Reading a nanobody interface on Cas2

The surface covered here belongs to Cas2, a CRISPR-associated endoribonuclease from Bacteroidota. It combines aromatic side chains on strands with charged residues on a helix and neighbouring loops. The binder is a nanobody, and both chains are numbered sequentially, without an antibody numbering scheme.

Target: MWVLVFFDLPTETSTDRKRATRFRKDLLDDGFNMFQFSIYIRFCASRANAEVHTKRVKRALPKHGKVGVMQITDKQFGMMELFHCQKEVEKETPNQQLELF

Starting nanobody: QVQLVESGGGLVQPGGSLRLSCAASGFTFSSYVMGWFRQDPGKEREFVAALDSRRNYAAYADSVKGRFTISRDNAKNTLYLQMNNPKPEDTAVYYCARAKEWYISAKAEYYDYWGQGTQVTVSS

Modelled complex:
Amino acid sequence: MWVLVFFDLPTETSTDRKRATRFRKDLLDDGFNMFQFSIYIRFCASRANAEVHTKRVKRALPKHGKVGVMQITDKQFGMMELFHCQKEVEKETPNQQLELF
Amino acid sequence: QVQLVESGGGLVQPGGSLRLSCAASGFTFSSYVMGWFRQDPGKEREFVAALDSRRNYAAYADSVKGRFTISRDNAKNTLYLQMNNPKPEDTAVYYCARAKEWYISAKAEYYDYWGQGTQVTVSS
Repeated sequence: MWVLVFFDLPTETSTDRKRATRFRKDLLDDGFNMFQFSIYIRFCASRANAEVHTKRVKRALPKHGKVGVMQITDKQFGMMELFHCQKEVEKETPNQQLELF
Repeated sequence: QVQLVESGGGLVQPGGSLRLSCAASGFTFSSYVMGWFRQDPGKEREFVAALDSRRNYAAYADSVKGRFTISRDNAKNTLYLQMNNPKPEDTAVYYCARAKEWYISAKAEYYDYWGQGTQVTVSS
């Protein structure tokens, strides 16, 4: 199982930014890793383990903002497609292309 | 023939460090999810860590997270387990394993090839 946490937190004031930083730290301290900005993931060896960490996230929720928490299976996580949307061919892309048109 | 050969086990003091190695042969090492399991006598194999080379993600059992690091060198066909700050509870035979599937699992039945194991003993 993987636990995914994704959020949109206020950052307009110093207090808001401090609360957002605190929430990120709480996730890291509980064994989550940053997957993308504002998306954190945690591997859990069982469904019961995923429930424990989901409950800990719910207890650590900030007072303001939107937070989603989702559990997915190992297979579902493995099915995730990730794209880096950028131009792959530049004037200086020497070792990736053997021929050009 | 698929072969997995673990090395680097031995006696280590609590708070020390040890690095396990697993030499792989007989398959395209870089294409497979690889894992470490451990076993006490008379118990089932326990998941320790696994590494997905395609997505460069690692998963850890809670008991070792923050202390152990799984890594691989595809050029050398070698899997590693860096064991920092080992505890007496980490004493076990450690097994290198190859996953059947392209995704990480903590379940031993999802692994089809196993090494012979290497003993790690953490003394007090």

Every structure and binding change described here is a computed prediction, not an observation.

At the start, the binder's CDR2 loop uses R55 to hydrogen-bond to the backbone of target G78 and M80, Y57 to cover target F35, F77 and L82, and A59 to meet target W2 and F43. In CDR3, W102 lies against target G78 and M79, Y103 against target D74 and K75, and I104 and A106 against target F43. Each candidate carries substitutions in the binder and is compared with the parent, the best design so far.

1. Q: Compare R55S/I104Y with the parent: which is predicted to bind more tightly? A: The parent. The candidate cannot be placed reliably, so its contacts are unknown. Serine is probably too short for R55's hydrogen bonds to the target backbone, and tyrosine may crowd target F43, where I104 rests. Either could be responsible.

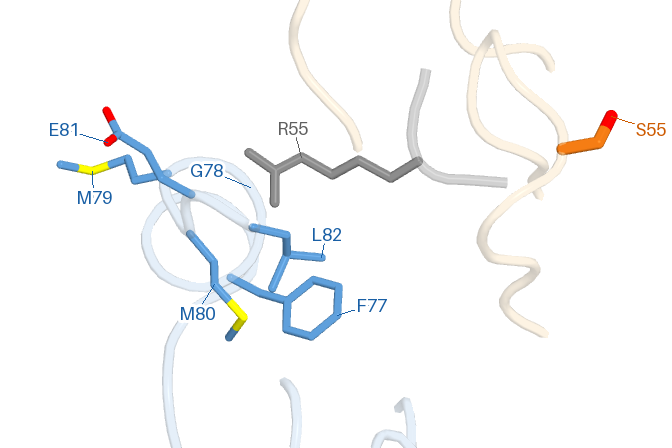
R55S overlaid on the parent's pose near target G78 and M80, with the old side chain gray, the new one orange and target residues blue. Here and below, any dashes link polar atoms that lie close in one sampled model; the text goes by what most predictions agree on, which may be fewer bonds.

2. Q: Assume F29V/W102N is introduced. Is binding predicted to drop? A: No, it is predicted to rise greatly, and this becomes the parent. Binder position 29, in CDR1, has no steady target contact before or after. At 102, tryptophan's contact with target G78 and M79 gives way to asparagine just grazing G78. The contacts do not explain the gain, and neither substitution can be credited alone.

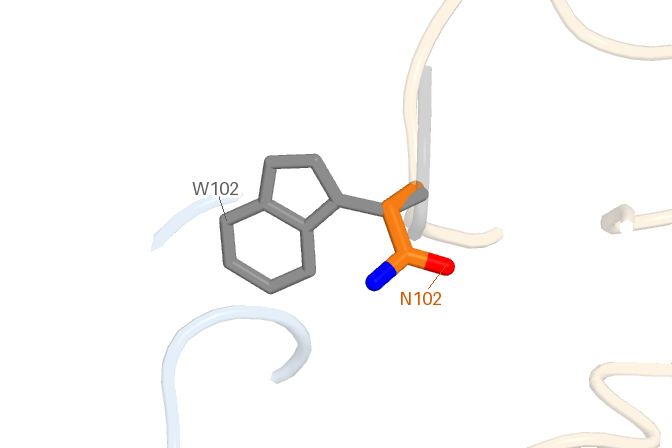
W102N, with the old binder laid onto the new pose and no target residue close enough to draw.

3. Q: Would the binder be expected to bind better or worse after Y103I/S105G? A: Far worse. Isoleucine still meets target D74 and K75, and glycine, like serine, skims target F43 and D74. However, binder I104 trades target F43 for W2, and A106 loses target A45, although Y110 gains target D74. Losing a ring while adding a flexible glycine may unsettle CDR3.

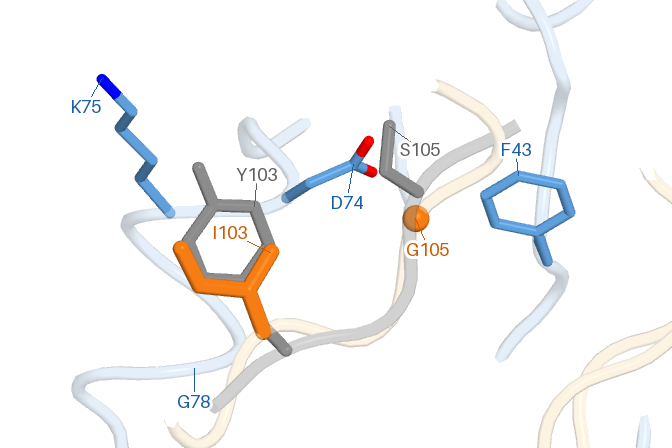
Y103I/S105G with target F43, D74, K75 and G78.

4. Q: True or false: Y103F/S105G is predicted to bind less tightly than the parent. A: True. Phenylalanine keeps target D74 and K75 and adds G78, but G105 only brushes D74, and binder I104 again leaves target F43. The predicted loss is smaller than with isoleucine beside the same glycine, suggesting that an aromatic ring suits position 103 better.

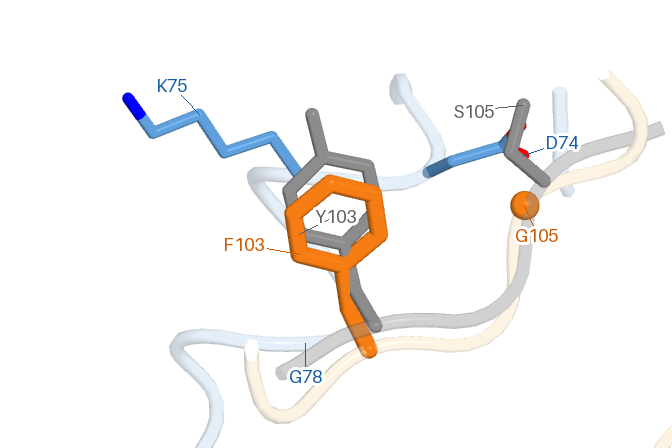
Y103F/S105G with target D74, K75 and G78.

5. Q: Set Y103N/A106V beside the parent: which has the stronger predicted binding? A: The parent, by a wide margin. Asparagine makes only glancing contact with target D74, K75, G78 and M79. Valine keeps alanine's contacts with target F43 and A45, and binder I104 gains target W2. Losing tyrosine's broad face is a plausible cause, though valine's extra bulk may contribute.

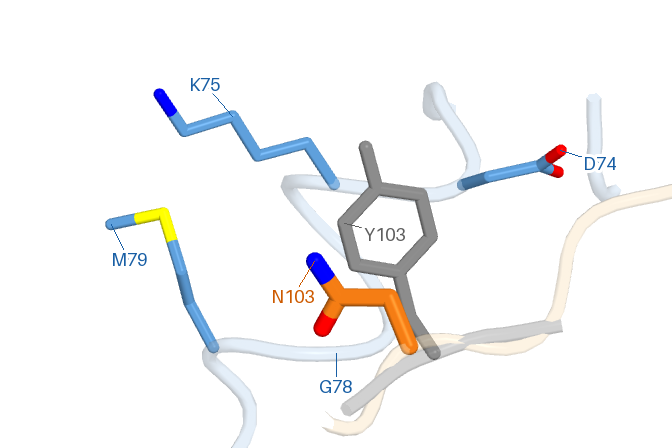
Y103N with target D74, K75, G78 and M79.

6. Q: Suppose Y103P/S105T is made. Does predicted binding fall? A: Yes, sharply. Proline still meets target D74 and K75, and threonine brushes D74, but the pose shifts and binder A106 loses target A45. Proline restricts the backbone and threonine branches close to it, so either might reshape CDR3.

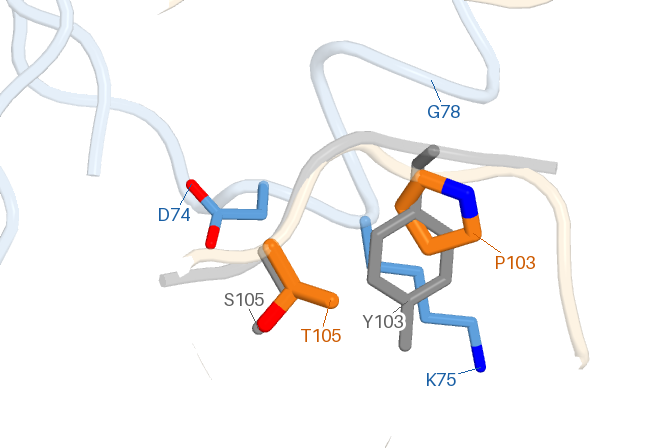
Y103P/S105T with target D74, K75 and G78.

7. Q: Would Y57F/I104F make predicted binding better or worse? A: Much worse. In this parent, Y57 rests against target W2 and F77, and I104 against target F43. The candidate has no dependable pose to inspect. One substitution removes only a hydroxyl, while the other puts a rigid ring in place of a branched chain, making crowding at 104 a tentative explanation.

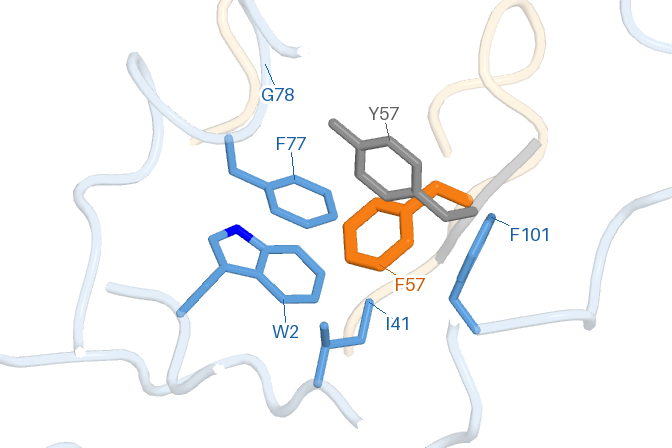
Y57F overlaid on the parent's pose near target W2, I41 and F77.

8. Q: True or false: Y57F/N102H is expected to bind less tightly than the parent. A: False; it is predicted to bind more tightly and becomes the parent. F57 sits against target F35, F77 and L82, where tyrosine met W2 and F77. Histidine, like asparagine, only grazes target G78. A ring without a hydroxyl plausibly suits this hydrophobic patch, although histidine may share the credit. The result also points to I104F as the trouble in candidate 7.

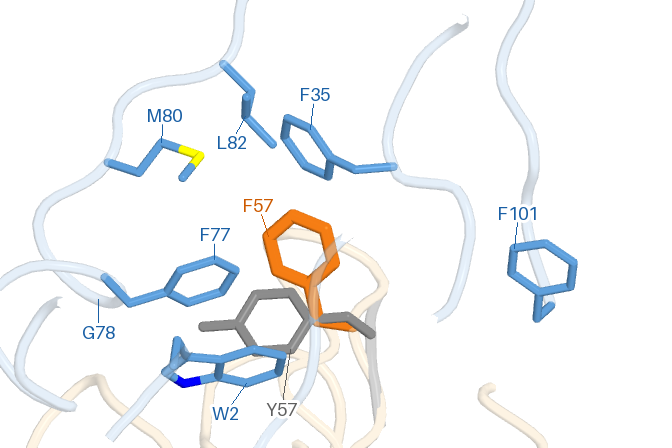
Y57F with target W2, F35, F77 and L82.

9. Q: Between F57L/S105R and the parent, which is modelled to bind more tightly? A: The parent. Leucine keeps target F77 but loses F35 and L82, and binder R55 loses its hydrogen bond to target M80. R105 gains a salt bridge with target D74, and binder Y103 gains target G78. These additions apparently cannot make up for the losses around CDR2.

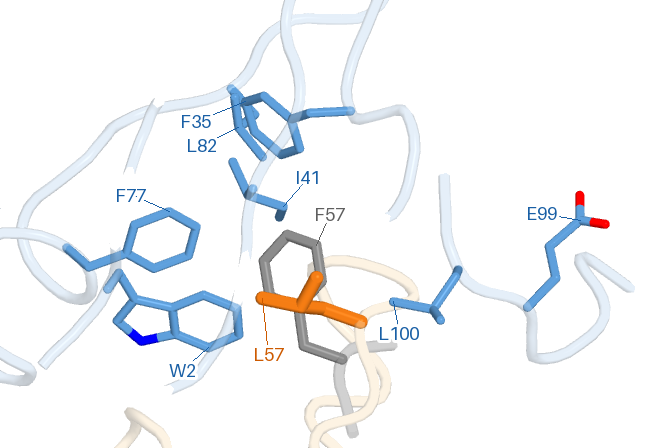
F57L with target F35, F77 and L82.

10. Q: If A59F/Y103W is introduced, is binding predicted to drop? A: Yes, steeply. Both side chains grow, and no trustworthy pose emerges. A59 already reaches target W2 and F43 with only a methyl group, so a ring may not fit. Tryptophan could also be too large against target D74 and K75.

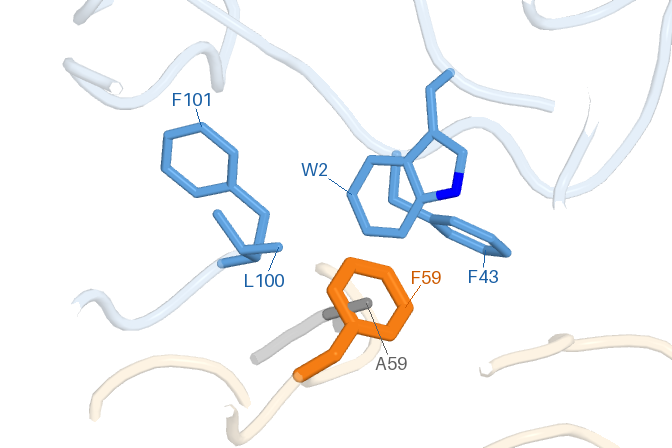
A59F with target W2, F43, L100 and F101.

11. Q: Would the binder be predicted to bind better or worse after R55K/Y103F? A: Neither; it should be similar, so the parent stays. Lysine keeps the hydrogen bond to the backbone of target G78, but loses the one to M80 and arginine's close fit against G78. Phenylalanine keeps target D74 and K75. Tyrosine's hydroxyl therefore seems dispensable, casting suspicion on S105G in candidate 4.

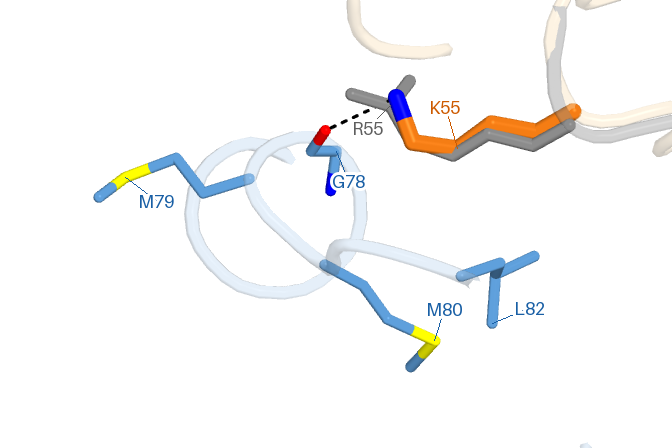
R55K with target G78, M79 and M80.

12. Q: True or false: N56Y/A58R lowers predicted binding. A: False; predicted binding is roughly equal, and the parent is kept. N56 has no steady target contact, while tyrosine skims L98, E99 and F101 at the target's C-terminal end. A58 brushes target W2, and arginine adds faint contact with E99 and F101. These CDR2 positions seem to have room for bulk but little to gain from it.

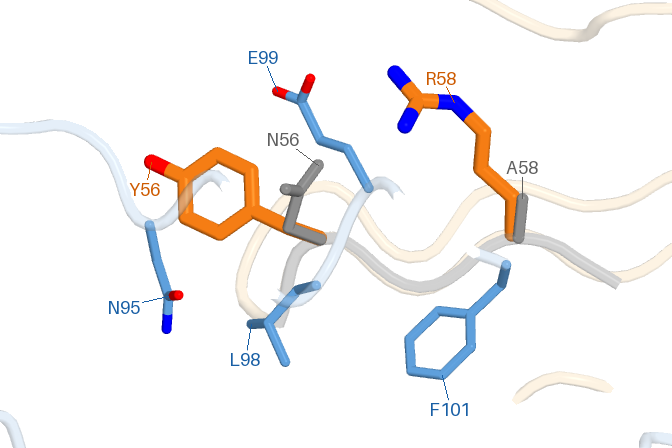
N56Y/A58R with target L98, E99 and F101.

13. Q: Compare Y103E/A106Y with the parent: which is expected to hold the target more tightly? A: The parent, by far. Glutamate retains contact with target D74 and K75 but brings a negative charge close to D74. Y106 adds target C44 to F43 and A45, while binder F57 gains target I41 and I104 gains target W2. However, framework D62 loses its hydrogen bond to target N49. Charge repulsion, a bulky wedge at 106, or both may outweigh the added contacts.

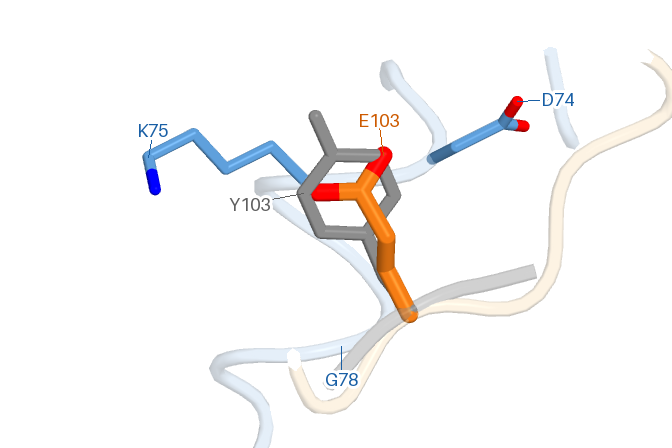
Y103E with target D74, K75 and G78.

14. Q: Assume F57L/I104T is made. Does predicted binding go down? A: Yes, it does. Leucine keeps target F35 and F77 and swaps L82 for L100. Threonine still meets target F43 but offers it less hydrophobic surface than isoleucine. Both candidates with L57 lose target L82 and predicted binding, hinting that the ring matters, though neither isolates it.

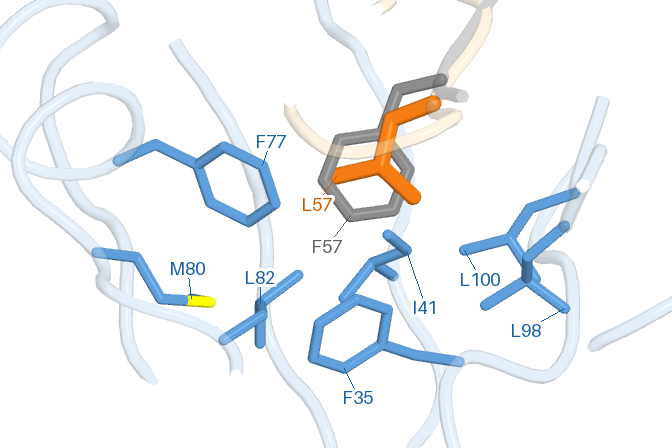
F57L with target F35, F77, L82 and L100.

15. Q: Is binding expected to be better or worse after N56D/A59M? A: Far worse, and the candidate's position on the target is uncertain. Aspartate adds a charge where N56 has no steady contact, and methionine adds length where A59 meets target W2 and F43. Together with candidate 10, this suggests little room at 59, without clearing the aspartate.

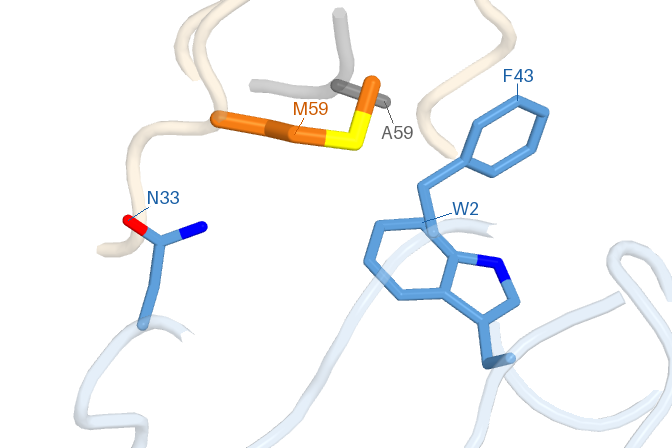
A59M with target W2, N33 and F43.

16. Q: True or false: R55I/S105F is predicted to bind less tightly than the parent. A: True, much less tightly, and no reliable pose is found. Isoleucine's side chain cannot donate R55's hydrogen bonds to target G78 and M80. Phenylalanine adds bulk where S105 only skims target F43 and D74. Either could account for the predicted loss.

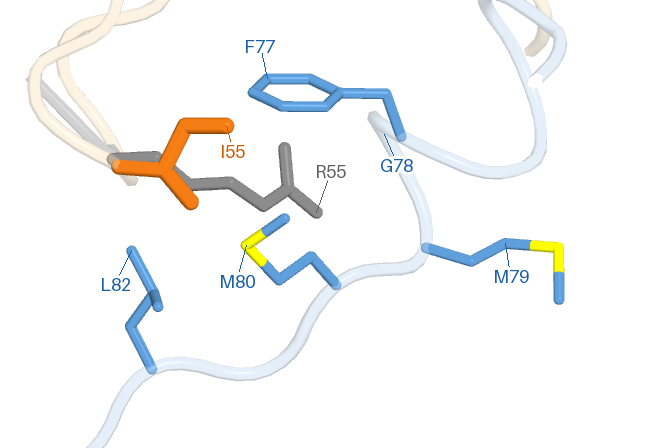
R55I overlaid on the parent's pose near target G78, M79 and M80.

The best design is candidate 8, which carries F29V/Y57F/W102H relative to the start. It is predicted to bind far better than the starting nanobody, with moderate confidence in its modelled interface.

Final nanobody: QVQLVESGGGLVQPGGSLRLSCAASGFTVSSYVMGWFRQDPGKEREFVAALDSRRNFAAYADSVKGRFTISRDNAKNTLYLQMNNPKPEDTAVYYCARAKEHYISAKAEYYDYWGQGTQVTVSS

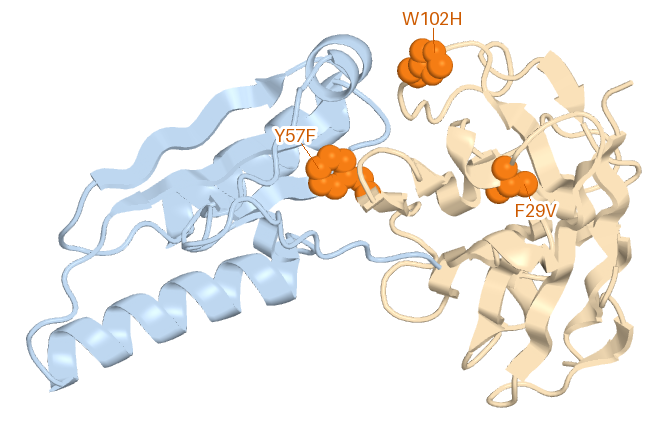
The final complex, with the target pale blue, the binder pale orange and side chains that differ from the start as orange spheres.

What does this target want? Since all substitutions come in pairs, the preferences are inferences. In CDR2, the predictions favor a long hydrogen-bond donor at 55, arginine or lysine, for the backbone around target G78. They favor phenylalanine at 57 against target F35, F77 and L82, and a small alanine at 59 against target W2 and F43.

In CDR3, they favor tyrosine or phenylalanine at 103 against target D74 and K75, isoleucine at 104 and alanine at 106 against target F43, and serine at 105. Binder V29 and H102 belong to the best design despite making little or no contact. The framework contributes too, though it is never varied: F47 rests on target F43, D62 forms a salt bridge with target R42 and a hydrogen bond to N49, and K65 hydrogen-bonds to the backbone of target G31.

The predictions argue against short side chains at binder position 55, bulk at 59, aromatic rings at 104, glycine at 105, and non-aromatic residues at 103, including a negative charge beside target D74.